# Shaping a minibinder for a Dabb family protein

The target, a Dabb family protein from a Bacteroidota bacterium: MVKHVVCWQLKPDFSPVEKQEKLQLMSKALLDLKGKIPVIRAIEVGINDSAIDPNNFDICLIVTFDSAEDLQLYQQHPEHLLVKDLVKALAYSRACVDYNF

The starting minibinder, 89 residues long: RSLRELREERFLAAMRFLLSFLGAAAALRVFERLIRRSGLSPRTARRLRRRARRLARENPGSGFASESVIASIFVDNFVRSDREFAREV

Co-folded model of the target and the binder:
């Protein structure tokens, strides 16, 4: 099985209120992929708690697939490409780890 | 599968995406902005408008976000992405 783990930082030009709103939009868009892309076995989104550490990345995605081939199908899926467009409007930094387990 | 069909499926996926955030009327208004800015033939634009209205009738949408917030984030990026798709093919 494969875990796809992605963390983003949102663009710094958002006020704290705007940033929280944008994080909720992004979280909804990512979580909604579960019902739209059949190869997603499990999906989780976490928003950084600034009370713990405000210097961390802002939001994390964890997706489980049966194989690297299924991860590739996910990445090319039209519904994912639309969420990628939303993410491009909101984030400017991305880190990703893919691993077998 | 034709390049035209793939492009049209991208527009319909965008309509479904809009319905996940907006009510049906607001989603149709934002979708119309995508159509008008994308340089589609009149025939293709009519077909997409018809299919989008069908999706809106089948799905009342959501009040998760305001029309202006979604439009400000999504419209320019989708139009740019569509223009790049059309040019590369």
């Amino acid at each position: 099985m494969v875990k796809h783990v992605v963390c983003w930082q949102l663009k710094p030009d958002f006020s704290p209120v705007e940033k929280q709103e944008k994080l909720q939009l992004m979280s909804k868009a990512l979580l909604d992929l579960k019902g739209k892309i059949p190869v997603i076995r499990a999906i989780e989104v976490g928003i950084n708690d600034s009370a713990i550490d405000p210097n961390n990345f802002d939001i994390c995605l964890i997706v489980t697939f049966d194989s690297a081939e299924d991860l590739q199908l996910y990445q090319q899926h039209p519904e994912h490409l639309l969420v990628k467009d939303l993410v491009k409007a909101l984030a400017y930094s991305r880190a990703c780890v893919d691993y077998n387990f | 599968r034709s390049l035209r069909e793939l492009r049209e499926e991208r527009f319909l996926a965008a309509m479904r995406f809009l319905l996940s955030f907006l009510g049906a009327a607001a989603a149709l208004r934002v979708f119309e902005r995508l159509i008008r800015r994308s340089g589609l033939s009149p025939r293709t634009a009519r077909r997409l408008r018809r299919r989008a209205r069908r999706l809106a009738r089948e799905n009342p949408g959501s009040g998760f976000a305001s029309e202006s917030v979604i439009a400000s984030i999504f419209v320019d990026n989708f139009v740019r992405s569509d223009r790049e798709f059309a040019r590369e093919v």

The site spans two helical stretches of the target, where nonpolar L25, A29, L82 and L86 lie among charged residues such as K28, E79 and D85. The binder meets them with helix 1, helix 4 and a loop. All structures and binding changes here come from computational prediction, not measurement. Each variant is built on the running best and compared with it.

## The central aromatic cluster

Binder F17 and F21, on helix 1, touch target L82/L86 and L25/K28/A29 respectively. On helix 4, I73 meets target K22, L86 and L90, and F74 meets L82. Does F17→I/F21→I/I73→V/F74→M leave binding intact?

No, it impairs predicted binding, and no reliable complex emerges. Removing three aromatic rings together may leave the target's leucines poorly covered.

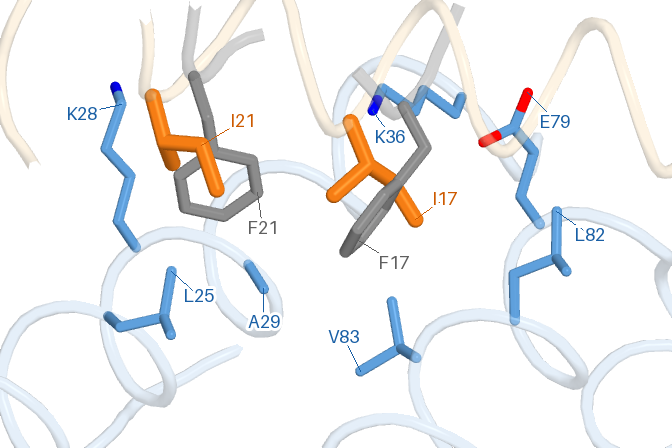
F17→I/F21→I near target L25, K28 and L82, with old side chains gray, new ones orange and target residues blue. Each close-up shows one of several predicted models, with close polar atoms joined by dashes; the description keeps to bonds found in a majority of the models.

Binder S20 makes a backbone hydrogen bond to target K28, which F21 also touches. F74 rests on target L82, and S81, on helix 4, grazes D85. Gain, loss or no change from S20→H/F21→L/F74→N/S81→H?

A predicted loss, with the binder's placement uncertain. Putting polar asparagine against a leucine is one plausible cost.

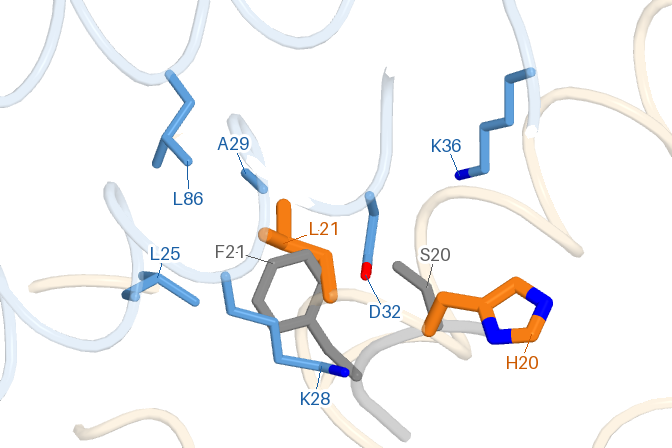
S20→H/F21→L beside target L25, K28, A29 and D32.

Binder A14, on helix 1, lightly brushes target L82, while loop residue F64 lies against target Q24, L25 and K28. What happens to binding with A14→H/F64→L?

It is predicted to weaken. There is no dependable structure to inspect, but histidine may crowd the helix face, or leucine may cover less than the ring does.

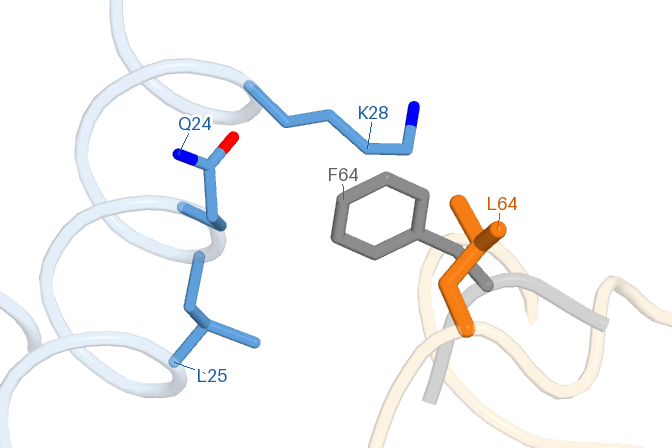
F64→L with target Q24, L25 and K28.

Binder S20 and F21 both engage target K28, and the ring also covers L25 and A29. Is complex formation favoured or disfavoured by S20→T/F21→G?

Disfavoured in the prediction, which settles on no clear arrangement. Glycine removes the ring and, like branched threonine, tends to destabilize helices, so either mutation could contribute. The starting design remains the running best.

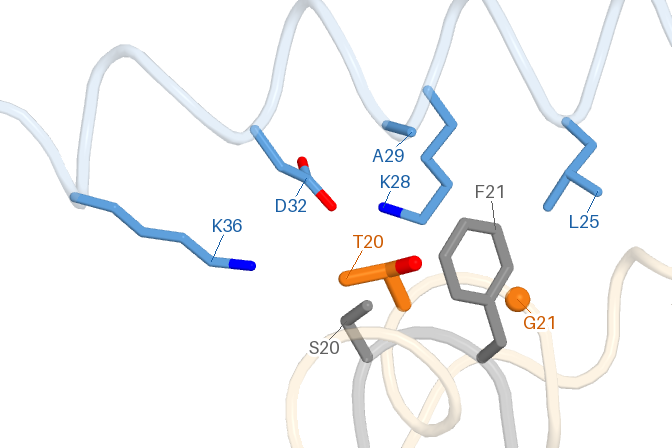
S20→T/F21→G near target L25, K28 and A29.

## The edge along target P78 to A89

Binder R10, on helix 1, just reaches target L81, and N77, on helix 4, skims target D85 and A89. How does R10→Y/N77→M look for binding?

Very promising: predicted binding improves greatly, and this becomes the running best. Y10 lies against target L81 and L82 and hydrogen bonds to D85, while M77 covers target D85, L86 and A89. Helix 1 also gains contact with target P78 and E79, although binder F64 leaves L25 and I73 leaves L86. Both mutations seem to turn glancing contact into real packing, and their contributions cannot be separated.

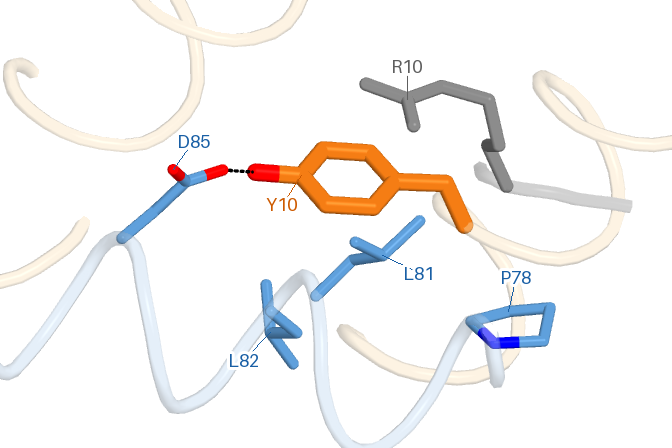
R10→Y among target P78, L81, L82 and D85.

Binder Y10 and M77 now both meet target D85, F21 covers target L25, K28 and A29, and L12, on helix 1, has no lasting partner. Does Y10→I/L12→M/F21→I/M77→A improve binding, or is it a liability?

It is a major predicted liability. I10 touches target P78 and L81 but cannot bond to D85, A77 retains only A89, and I21 loses A29. M12 stays out of contact, and S20 loses its bond to target K28. The smaller side chains probably give up more than new packing elsewhere restores.

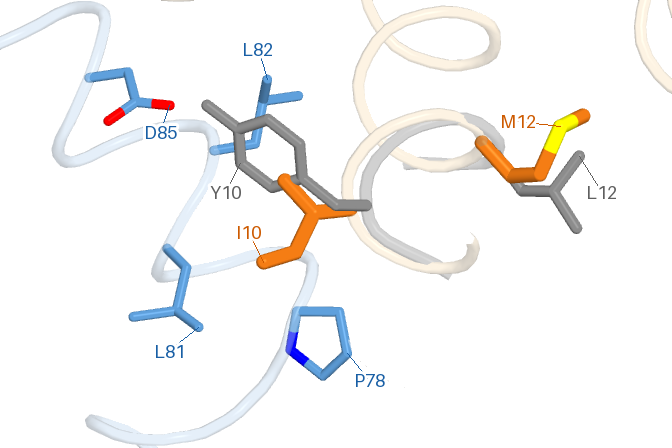
Y10→I/L12→M with target P78, L81, L82 and D85.

On helix 1, binder E9 rests on target P78, and A13 sits against E79 and L82. Does binding survive E9→I/A13→Y intact?

No, it is expected to suffer badly. I9 has no stable contact, Y13 meets target P78 and E79 but not L82, and Y10 loses target L81. A bulky ring in alanine's place may push the helix out of position.

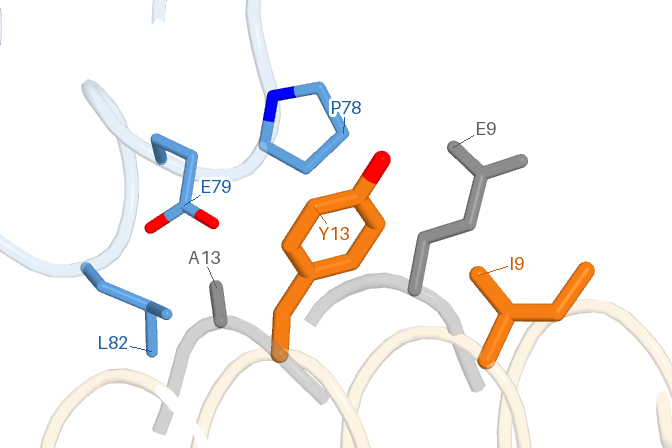
E9→I/A13→Y beside target P78, E79 and L82.

## The surface between target L25 and L86

Binder F21 covers target L25, K28 and A29, and S81 now hydrogen bonds to target D85. Gain, loss or no change from F21→M/S81→Q?

No real change is predicted, so the running best stays. M21 keeps the ring's partners, suggesting that a flexible nonpolar chain can substitute here. Q81 leans on target D85 without the hydrogen bond, S20 loses its bond to target K28, and I73 picks up L90.

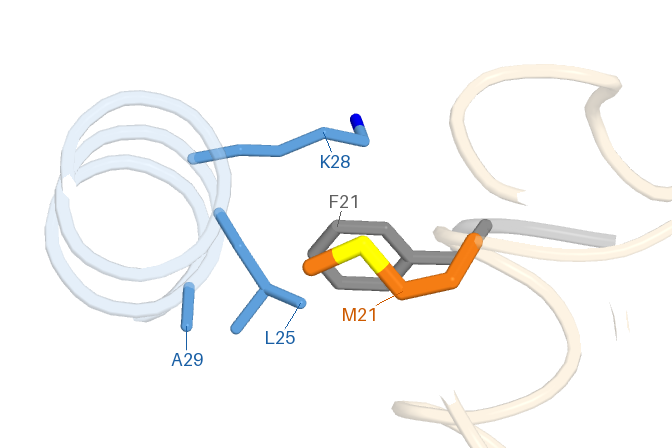
F21→M against target L25, K28 and A29.

Binder S20 has its backbone bond to target K28, while I73 rests on target K22. What happens to binding if we go with S20→G/I73→M?

Predicted binding improves, and both mutations are carried forward. G20 keeps the backbone bond, which needs no side chain. M73 trades target K22 for L25 and L86, so its unbranched chain may help by bridging the two helical stretches, though it is not tested alone. Binder F17 gains target A29 and F64 regains L25, while S81 loses its bond to D85.

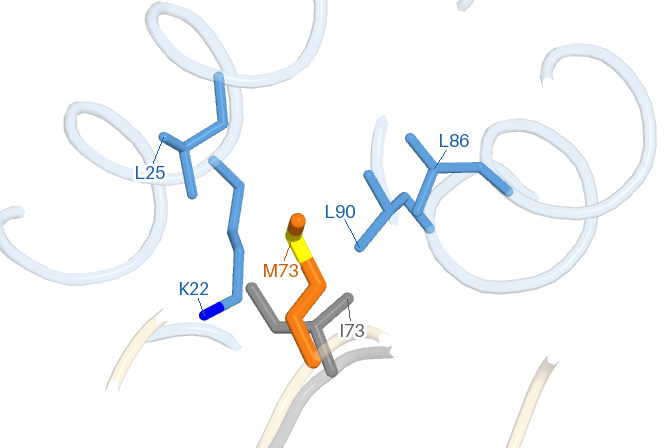
I73→M among target K22, L25, L86 and L90.

## The face over target E79 and L82

Binder Y10, A13, F17 and F74 all touch target L82, and Y10 also bonds to D85. Does Y10→F/A13→P/F17→Y/F74→L favour or disfavour complex formation?

It strongly disfavours the modelled complex, leaving no trustworthy pose. Proline may distort helix 1, F10 lacks the bonding hydroxyl, and Y17 brings a polar group to a nonpolar patch. Any of these could matter.

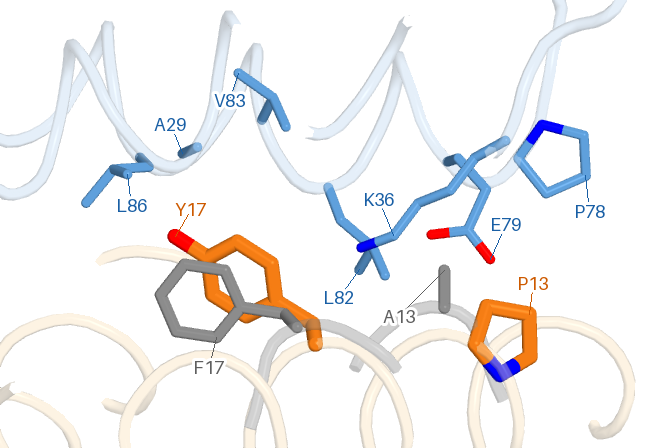
A13→P/F17→Y near target E79, L82, V83 and L86.

Binder F17 contacts target A29, L82 and L86, whereas R80, on helix 4, has no regular partner. How does F17→M/R80→E look for binding?

Unremarkable: computed binding is about the same, and the pair is not kept. M17 touches target L82, V83 and L86, and E80 stays free. Contacts elsewhere come and go, and methionine appears to be an adequate nonpolar replacement.

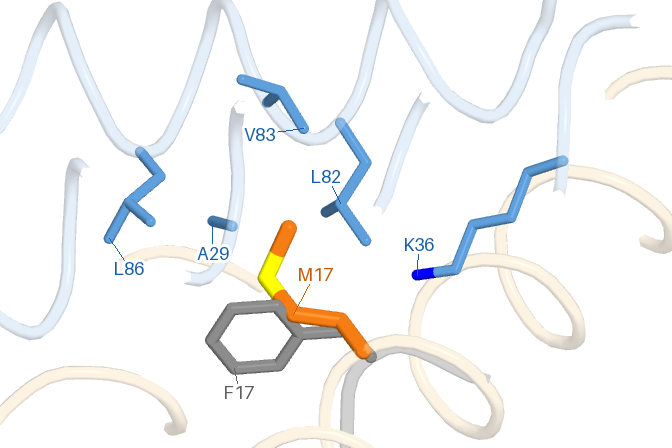
F17→M with target A29, L82, V83 and L86.

Binder A13 sits against target E79 and L82, and G20 bonds to target K28. Is A13→F/G20→W an improvement or a liability?

A severe liability for predicted binding, with no convincing docked structure. Both positions probably lie too near the target to hold large rings.

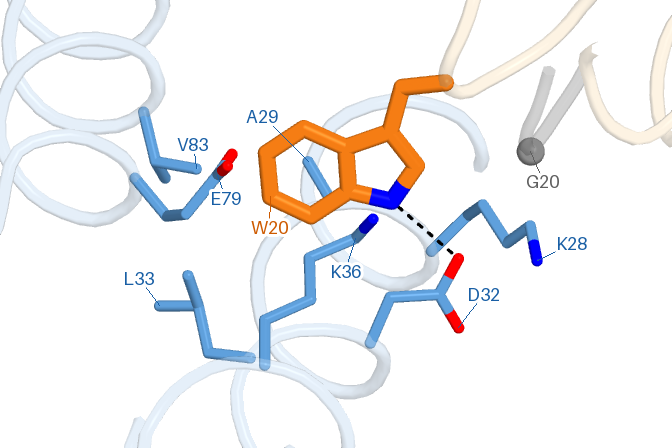
G20→W near target K28, A29, D32 and K36.

Binder F17 still meets target A29, L82 and L86. Binder N59, in a loop, and R80 and F85, on helix 4, make no sustained contact. Does F17→M/N59→D/R80→E/F85→L leave binding intact?

Yes, and predicted binding improves, making this the running best. M17 again meets target L82, V83 and L86, binder L85 grazes target L81, and D59 and E80 remain unengaged. Since F17→M/R80→E alone is neutral, the gain seems to need one or both added mutations, but the contacts do not explain it.

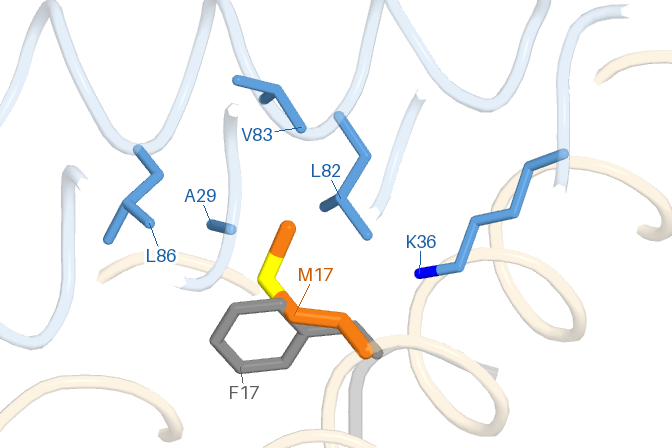
F17→M beside target A29, K36, L82, V83 and L86.

Binder E9 touches target P78, and M17 lies on target L82, V83 and L86. Gain, loss or no change from E9→N/M17→H?

A large predicted loss. N9 keeps target P78. H17 hydrogen bonds to target E79 and touches K36 and L82, but gives up V83 and L86. The new polar bonds apparently fail to repay the lost nonpolar packing, although removing E9's charge may also count.

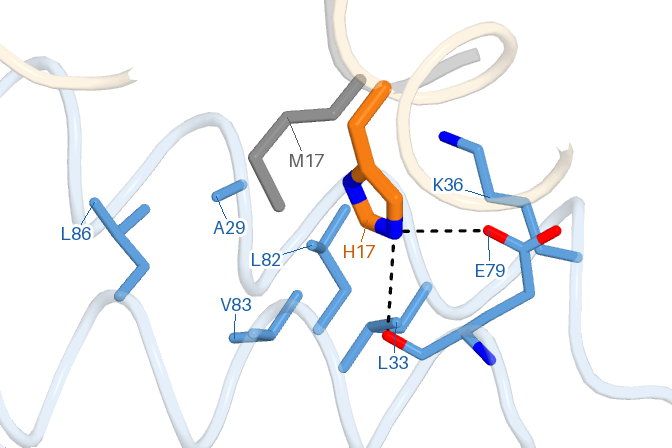
M17→H among target K36, E79, L82, V83 and L86.

## The loop and its neighbours

Binder E9 meets target P78, and R16, on helix 1, forms a salt bridge with E79. F64 covers target Q24, L25 and K28, and V69, on helix 4, touches E21. What happens to binding with E9→A/R16→L/F64→Y/V69→I?

It is predicted to become much weaker, and the binder cannot be placed with confidence. Leucine cannot make the salt bridge, a plausible cause that this variant does not isolate.

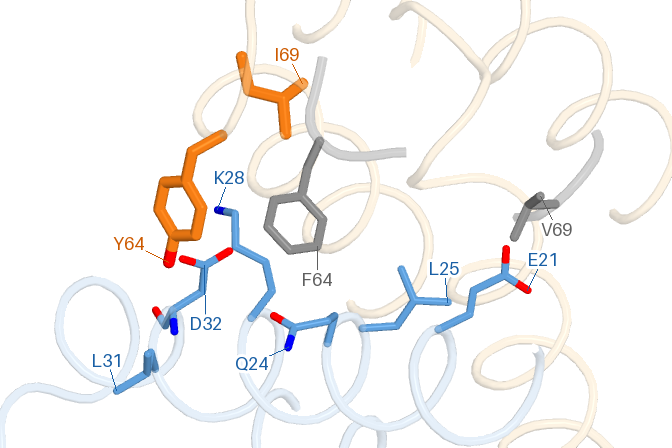
F64→Y/V69→I laid onto the earlier design's pose, near target E21, Q24, L25 and K28.

Binder F21 rests on target L25 and K28. Binder A14, loop residue A65 and helix 4's E84 only brush target L82, L25 and K88 respectively. Is complex formation favoured or disfavoured by A14→V/F21→Q/A65→L/E84→D?

Heavily disfavoured in the prediction, with the geometry unresolved. Polar glutamine may suit target L25 poorly, and enlarging the alanines may cause crowding.

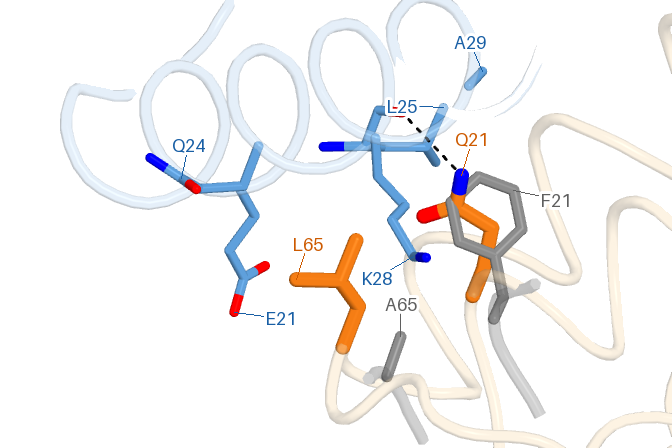
F21→Q/A65→L beside target Q24, L25 and K28.

Binder G20, F21 and F64 converge on target K28, with both rings also on L25, while F78, on helix 4, touches target L82. How does G20→A/F21→Y/F64→L/F78→Y look for binding?

Poor; predicted binding deteriorates sharply. A20 loses the bond to target K28, and L64 keeps only K28. Y21 retains its packing and bonds to the backbone of target L25, and Y78 stays on L82. The losses at binder positions 20 and 64 may outweigh the added bond.

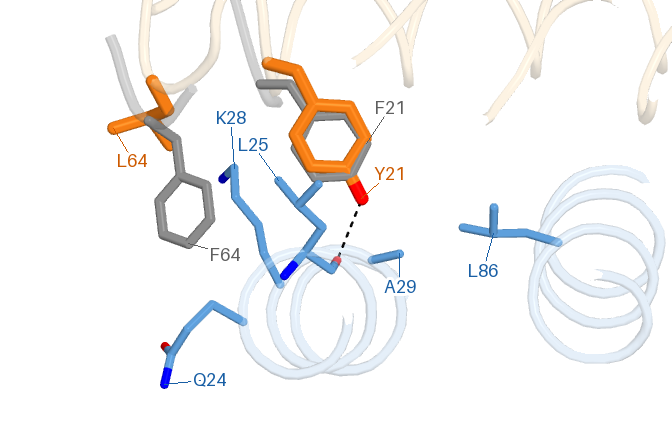
F21→Y/F64→L with target Q24, L25, K28 and A29.

## The whole interface

The best design overall carries R10→Y/F17→M/S20→G/N59→D/I73→M/N77→M/R80→E/F85→L. It is predicted to bind far better than the start, with a confidently modelled interface.

Its sequence: RSLRELREEYFLAAMRMLLGFLGAAAALRVFERLIRRSGLSPRTARRLRRRARRLAREDPGSGFASESVIASMFVDMFVESDRELAREV

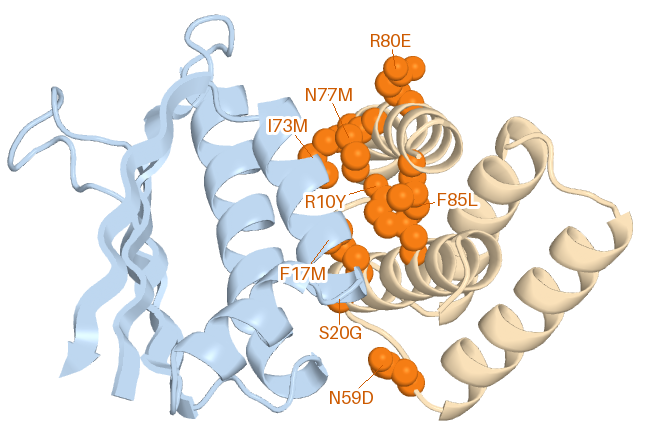
The final complex, with the target pale blue, the binder pale orange and side chains that differ from the start as orange spheres.

What does this target want from a binder?

The predictions favour broad nonpolar coverage of target L25, L82 and L86. On the binder, that means methionine at 73 and 77, phenylalanine or methionine at 17 and 21, and retained phenylalanines at 64, 74 and 78. Around this core, they favour tyrosine at 10 to pack and bond to target D85, arginine at 16 to pair with target E79, and small residues where helix 1 comes close: alanine at 13 and glycine or serine at 20.

Because mutations come in groups, these preferences are inferences. The predictions argue against bulky side chains at binder positions 13 and 20, proline within helix 1, polar replacements at 17 and 21, and smaller side chains at 10, 64 and 77.